Designing a nanobody against a Paenibacillus nuclear transport factor 2 family protein

The target was a nuclear transport factor 2 family protein from Paenibacillus, possibly a single domain of it: MADGIAGKEDFVITCEEDCGNAPKKELLKRLHIALAGMDTQFMNENFTDGIQMSYVGERIVHGKDQVIESLCQVKYGKTAELHIHHLITHGSTGAADGILVFDDRKRLAFCNVYRFSSTLNAAKIKEITSYFIPLSE

The starting nanobody, numbered sequentially along its chain, was: QVQLQESGGGLVQAGGSLRLSCAASGNTSSIFYMGWYRQAPGKEREFVAGIFLVFANYADSVKGRFTISRDNAKNTVYLQMNSLKPEDTAVYYCAAGYRRNSPDYWGQGTQVTVSS

Backbone model:
């Protein structure tokens, strides 16, 4: 573990998946931690310049800067908990689902489907399709 | 329980501007959608503008003149109303809830009157 990695996250993280020897699963886990913690540098490094994000039921956002900005707006407050239920990858496609919990107790379910630019381990994300569902208490 | 409190209404001349605010208090865990509706005398309440997740949506009659915005941390929504017309005269209601265009909570309303 590199000493240059920041300390622990400010929020609780659970992940039911074991990434094992699956680099794209590990990338998606790290991405969801980055999304929950607003690590925009991680997003900037791992999205293609022409990334497209579809917020299902709403709108499509085009371009890296615009997608990152829109992801900042999904947060309703400070993240208190991130729970990742499933991580699935196959070829150049991946998916993750789970729940974000904010410090005001809002709960937001998500299912995010990702397309990578290639099957290579260093490939960047070129498309995101996201389902966000507010949950009642 | 959630309380919604509108402010910023009033009397303005045609062509003028007003900014409405709506603050949610109480158990805000249910507040994902916030929006503005209006009701003129003798008419049905109609959608004006709403914000859900990252996106604002507007009634055709106000596009380009009205802007909705949200304070990410405070469960507060604003409606900037520019180029006001006498037809915009109405009681404006703040609404909030879990889903887009399906409010669970309503404010008391604030009067906006646009004189010619």
């Amino acid at each position: 573990m590199a000493d240059g990695i920041a300390g622990k996250e400010d929020f609780v993280i659970t992940c039911e998946e074991d990434c094992g020897n699956a680099p794209k699963k590990e990338l998606l886990k790290r991405l969801h931690i980055a999304l929950a913690g607003m690590d925009t540098q991680f997003m900037n490094e791992n999205f293609t310049d022409g990334i497209q994000m579809s917020y299902v039921g709403e709108r499509i956002v085009h371009g890296k800067d615009q997608v990152i900005e829109s992801l900042c707006q999904v947060k309703y407050g400070k993240t208190a908990e991130l729970h990742i239920h499933h991580l699935i990858t196959h070829g150049s496609t991946g998916a993750a689902d789970g729940i974000l919990v904010f410090d005001d107790r809002k709960r937001l379910a998500f299912c995010n489907v990702y397309r990578f630019s290639s099957t290579l381990n260093a490939a960047k994300i070129k498309e995101i399709t996201s389902y966000f569902i507010p949950l009642s208490e | 329980q959630v309380q919604l409190q509108e402010s910023g209404g009033g009397l303005v001349q045609a062509g003028g501007s007003l900014r409405l605010s709506c603050a949610a208090s109480g158990n805000t865990s249910s507040i994902f959608y916030m929006g503005w509706y209006r009701q003129a005398p003798g008419k049905e309440r109609e959608f004006v503008a709403g914000i859900f997740l990252v996106f604002a949506n507007y009634a055709d009659s106000v596009k380009g003149r009205f802007t909705i915005s949200r304070d990410n941390a405070k469960n507060t929504v604003y409606l900037q109303m520019n180029s006001l017309k006498p037809e915009d005269t109405a009681v404006y209601y703040c609404a909030a809830g879990y889903r887009r265009n399906s409010p669970d909570y309503w404010g008391q309303g604030t009067q906006v009157t646009v004189s010619s």

All structures and binding changes here were computed from modelled interfaces, and none was measured.

The first design was Phe52Leu, which on this prediction would leave binding about the same. In CDR2, Phe52 had rested against the target's Glu58 and Pro134. Leucine gave up that packing and only grazed target Tyr76, while the binder's Leu53 gained contact with target Leu108. The ring seemed dispensable, but the starting sequence remained the parent.

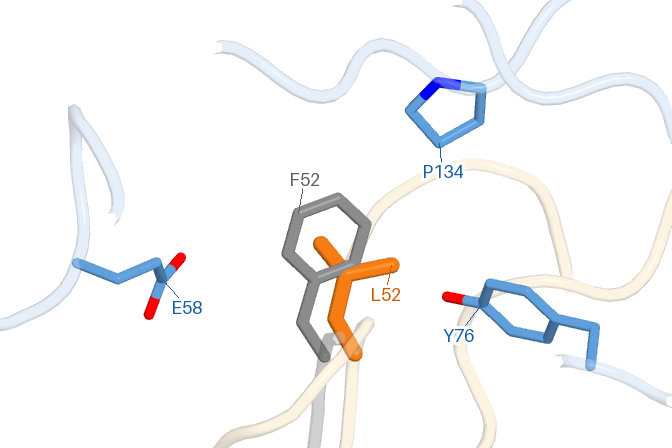
Phe52Leu near target Glu58, Tyr76 and Pro134, with the old side chain in gray, the new one in orange and target residues in blue. These views use one predicted model apiece and draw its polar contacts as dashes; some don't hold up in repeat predictions, and the text doesn't count them.

Applied to the parent sequence, Phe32Gly + Tyr98Phe was predicted to disfavor binding strongly. Phe32 in CDR1 had packed against target Tyr76, Lys106, Arg107, Leu108 and Pro134, with a backbone hydrogen bond to Tyr76. Tyr98 in CDR3 had lain against target Leu135 and Ser136. The variant could not be placed reliably on the target. Losing a whole side chain is more drastic than losing a hydroxyl, but this rejected pair could not separate the effects.

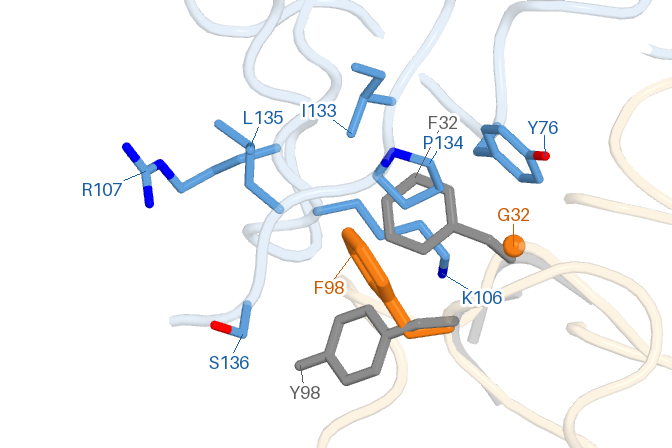
Phe32Gly + Tyr98Phe laid onto the earlier pose, near target Tyr76, Lys106, Pro134 and Leu135.

When Asp104Ser was introduced, the computed verdict for binding was improvement. Neither residue at this CDR3 position touched the target consistently, so the contacts did not explain the gain. The substitution joined the parent sequence.

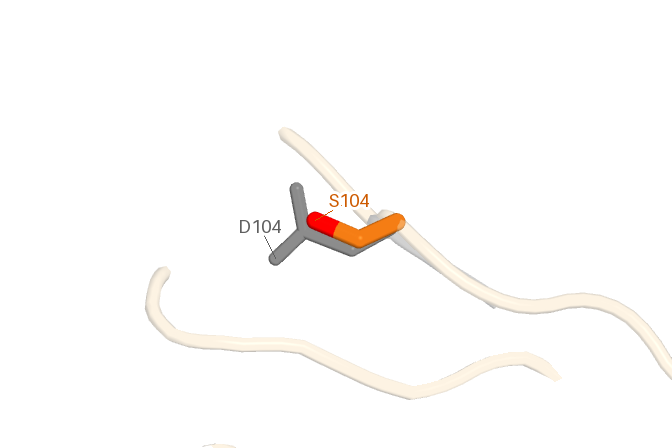
Asp104Ser in the binder, with no target residue close enough to be drawn.

The Phe32Met change hurt predicted binding badly and was dropped. No dependable binding pose emerged to replace the one in which Phe32 sat among target Tyr76, Lys106, Leu108 and Pro134. Methionine is hydrophobic but flexible, which suggested that this site needed the broad, rigid face of a ring.

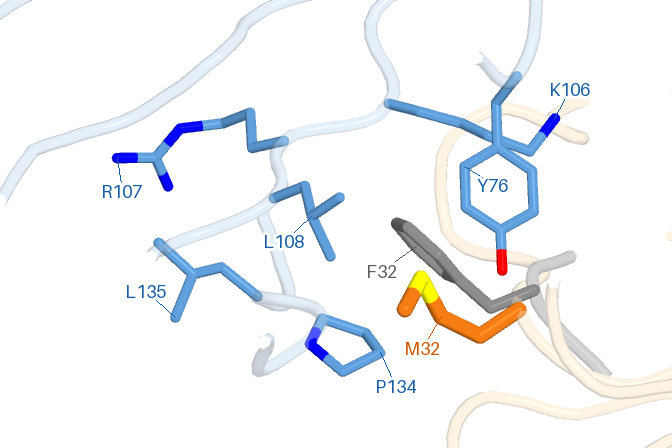
Phe32Met laid onto the earlier pose, near target Tyr76, Lys106, Leu108 and Pro134.

On the next prediction, Phe52Tyr would make binding much the same. Tyrosine kept the packing against target Glu58 and Pro134. Elsewhere, binder Asn57 gained a hydrogen bond to target Arg59 and binder Val54 met target Tyr55, while Phe32 lost touch with target Arg107. The added hydroxyl brought no evident benefit and was not kept.

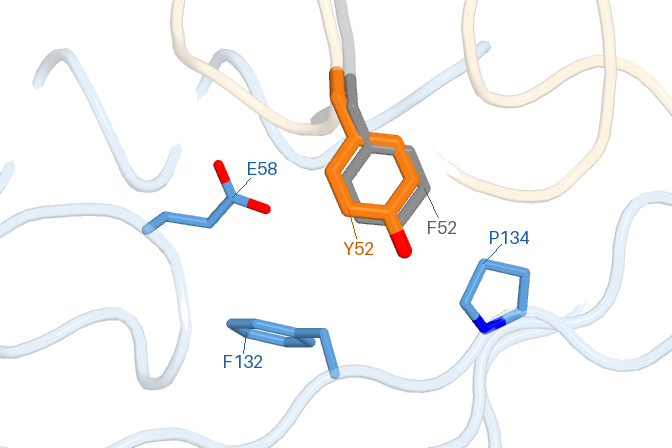
Phe52Tyr beside target Glu58, Phe132 and Pro134.

Applied to the parent sequence, Ile31Val favored binding in the model and was carried forward. Both residues at this CDR1 position formed a backbone hydrogen bond to target Lys106. The binder's Thr28 gained a hydrogen bond to target Asp104, although its framework Arg70 came close to the similarly charged Lys106. The smaller side chain may have let the loop settle more comfortably.

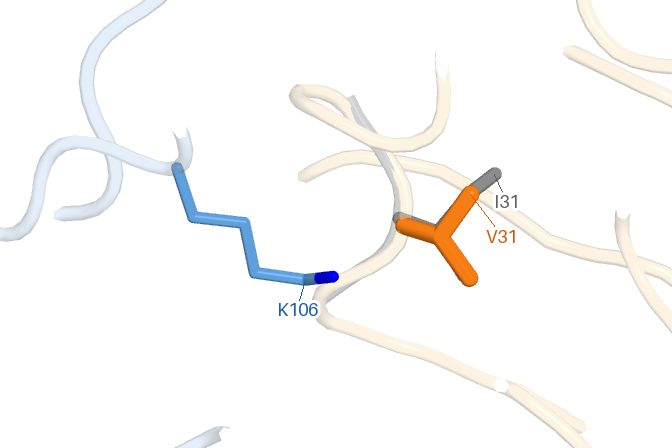
Ile31Val beside target Lys106.

When Phe52Tyr was introduced into this updated parent, the predicted verdict was essentially no change. The ring again lay against target Glu58 and Pro134. Binder Val54 met target Tyr55, and binder Arg70 left the vicinity of Lys106 and hydrogen-bonded to the backbone of target Gln73. These attractive-looking shifts brought no clear gain, so Phe52 stayed.

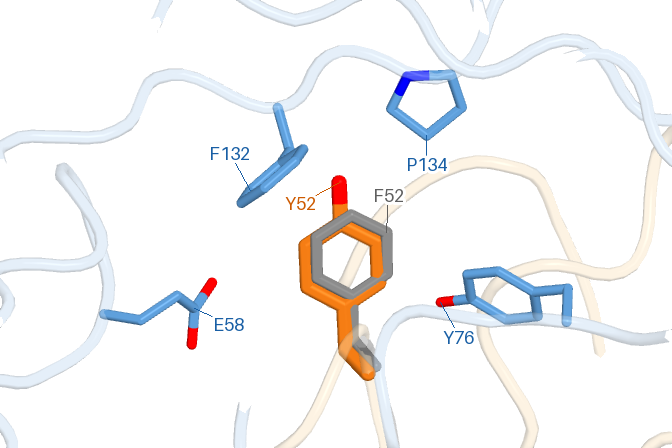
Phe52Tyr among target Glu58, Tyr76, Phe132 and Pro134.

The Thr28Trp change hurt computed binding severely. Thr28 in CDR1 had hydrogen-bonded to target Asp104 and, through the backbone, to Lys106. Tryptophan merely brushed those residues, and the backbone bond from binder Phe32 to target Tyr76 also disappeared. A bulky ring at this polar site probably displaced the loop, and threonine was retained.

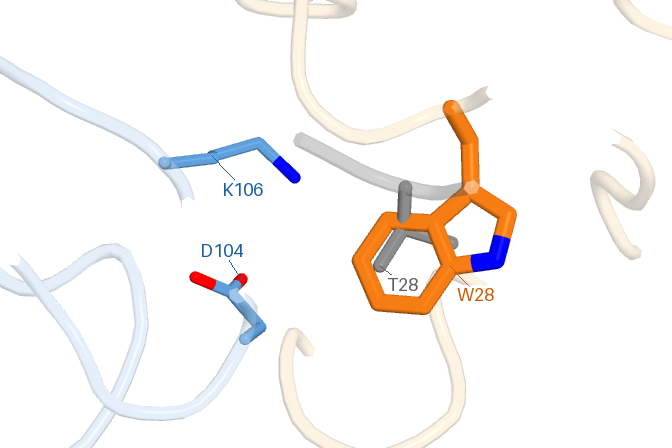
Thr28Trp near target Asp104 and Lys106.

On this model's prediction, Leu53Phe would make binding weaker. Leu53 in CDR2 had packed against target Tyr76 and Phe132, with a backbone hydrogen bond to Tyr76. Phenylalanine preserved all of this and also reached target Leu108, so the contacts offered no clear reason for the decline. The larger ring may have fitted the space less well, and the parent kept leucine.

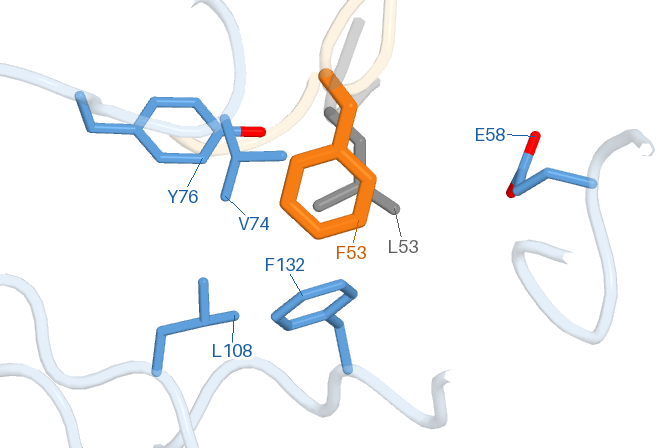
Leu53Phe among target Val74, Tyr76, Leu108 and Phe132.

Applied to the parent sequence, Phe32Leu + Phe52Leu sharply disfavored predicted binding and was discarded. The two rings had covered target Tyr76, Lys106, Leu108, Pro134 and Glu58, and without them the model found no convincing pose. Phe52Leu alone had been tolerated in the starting sequence, so the loss of Phe32 was the likelier cause, consistent with the methionine result.

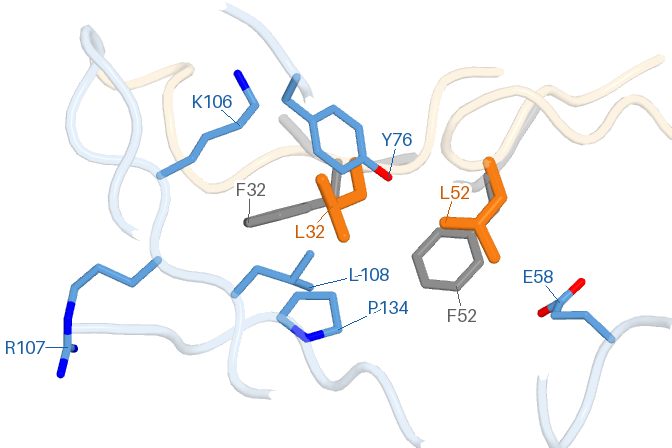
Phe32Leu + Phe52Leu laid onto the earlier pose, near target Glu58, Tyr76, Leu108 and Pro134.

When Leu53Ala + Arg100Thr was introduced, the computed verdict was major impairment. Alanine kept the backbone bond to target Tyr76 but traded packing on Tyr76 and Phe132 for contact with Val74. In CDR3, Arg100 had formed a salt bridge with target Glu58, which the short, uncharged threonine scarcely reached. Binder Phe32 also lost its backbone bond to Tyr76, and binder Phe55 and Arg70 lost some packing. Either substitution could have been responsible, and neither was kept.

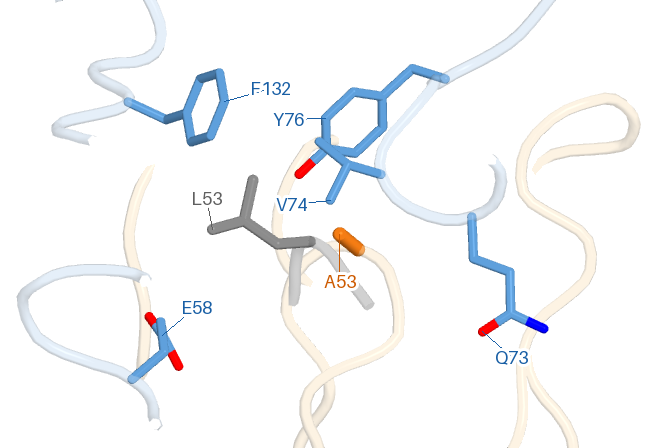
Leu53Ala near target Val74, Tyr76 and Phe132.

The Arg100Lys change was roughly neutral for predicted binding. Lysine maintained the salt bridge with target Glu58, suggesting that a long, positively charged side chain sufficed. The parent retained arginine.

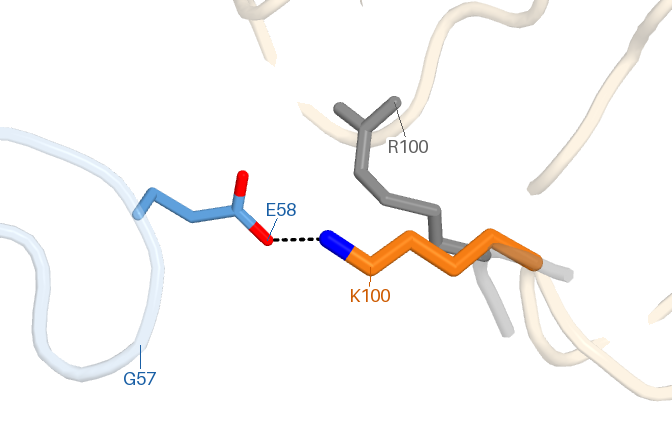
Arg100Lys beside target Gly57 and Glu58.

On the next prediction, Tyr98Leu + Ser104Ala would make little difference to binding. Tyr98 had packed against target Pro134, Leu135 and Ser136, and leucine kept hold of Pro134 and Ser136. Binder position 104 still made no lasting contact. The hydrogen bond from binder Thr28 to target Asp104 was lost, so that bond appeared not to be essential. The parent sequence was unchanged.

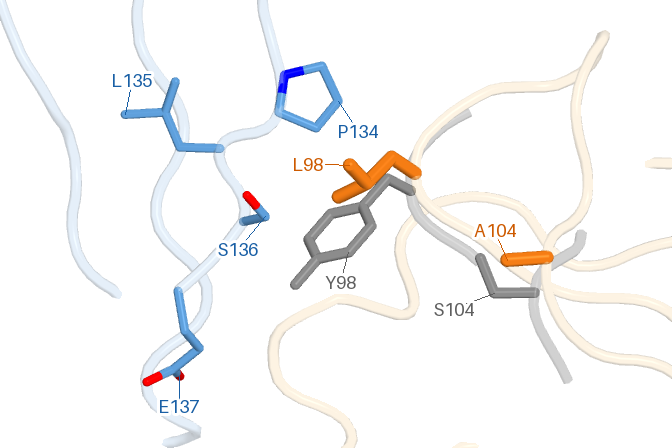
Tyr98Leu + Ser104Ala, with target Pro134, Leu135, Ser136 and Glu137.

Applied to the parent sequence, Asn27His + Arg100Ile was expected to disfavor binding heavily. Asn27 in CDR1 had only skimmed target Glu137, and histidine made no stable contact. Isoleucine could not form the salt bridge with target Glu58. The hydrogen bonds from binder Thr28 to target Asp104 and from binder Phe32 to target Tyr76 also vanished. The pair was rejected. Both designs that removed the charge at position 100 had fared poorly, although each carried another substitution.

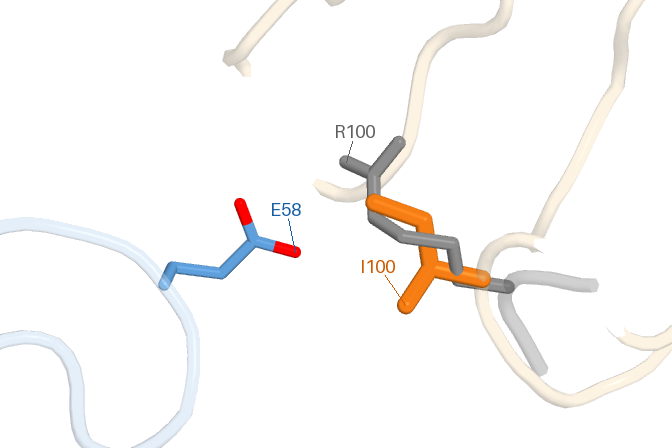
Arg100Ile near target Glu58.

When Phe55Glu + Tyr98Leu was introduced, the predicted verdict for binding was a large improvement, and both substitutions were adopted. The binder's Phe55 in CDR2 had packed against target Tyr55, Glu58, Arg59 and Val61. Glutamate instead lay along Arg59 and formed a salt bridge with it, while Leu98 again touched target Pro134 and Ser136. Binder Asn27 gained a hydrogen bond to target Glu137, binder Val54 shifted from target Gln73 toward Tyr55 and Arg59, and binder Arg70 was no longer close to Lys106. The new charge pairing was a plausible explanation, since Tyr98Leu had earlier appeared in a neutral pair, but neither substitution was tested alone.

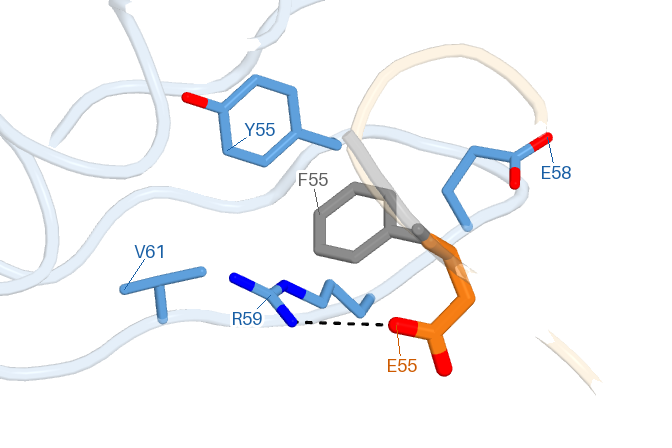
Phe55Glu in the binder, near target Tyr55, Glu58, Arg59 and Val61.

The best design overall combined Ile31Val + Phe55Glu + Tyr98Leu + Asp104Ser. Its interface was modelled with confidence, and its predicted binding was far better than at the start. Its sequence was: QVQLQESGGGLVQAGGSLRLSCAASGNTSSVFYMGWYRQAPGKEREFVAGIFLVEANYADSVKGRFTISRDNAKNTVYLQMNSLKPEDTAVYYCAAGLRRNSPSYWGQGTQVTVSS

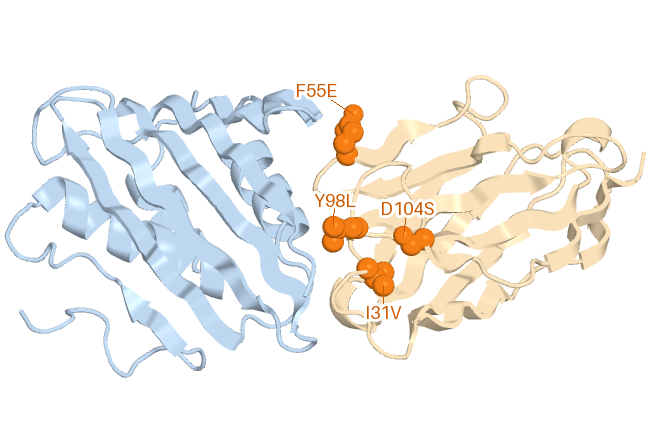
The final complex, with the target in pale blue, the binder in pale orange and the side chains that differ from the start as orange spheres.

Taken together, the predictions favored a hydrophobic center with polar and charged contacts around it. At the center, they favored phenylalanine at binder position 32, against target Tyr76, Lys106, Leu108 and Pro134, and leucine at 53, against target Tyr76 and Phe132. In CDR1 they preferred the small, polar threonine at 28 and valine at 31, both making backbone bonds to target Lys106.

For the target's neighboring Glu58 and Arg59, the favored design supplied opposite charges, with arginine at binder position 100, where lysine also served, and glutamate at 55. Position 52 accepted phenylalanine, tyrosine or leucine, leucine was compatible with position 98, and serine was preferred to aspartate at 104 for reasons the contacts did not reveal. The predictions argued against replacing the ring at 32, placing a bulky aromatic at 28 or 53 and, on evidence from paired substitutions only, shrinking Leu53 or removing the positive charge at 100.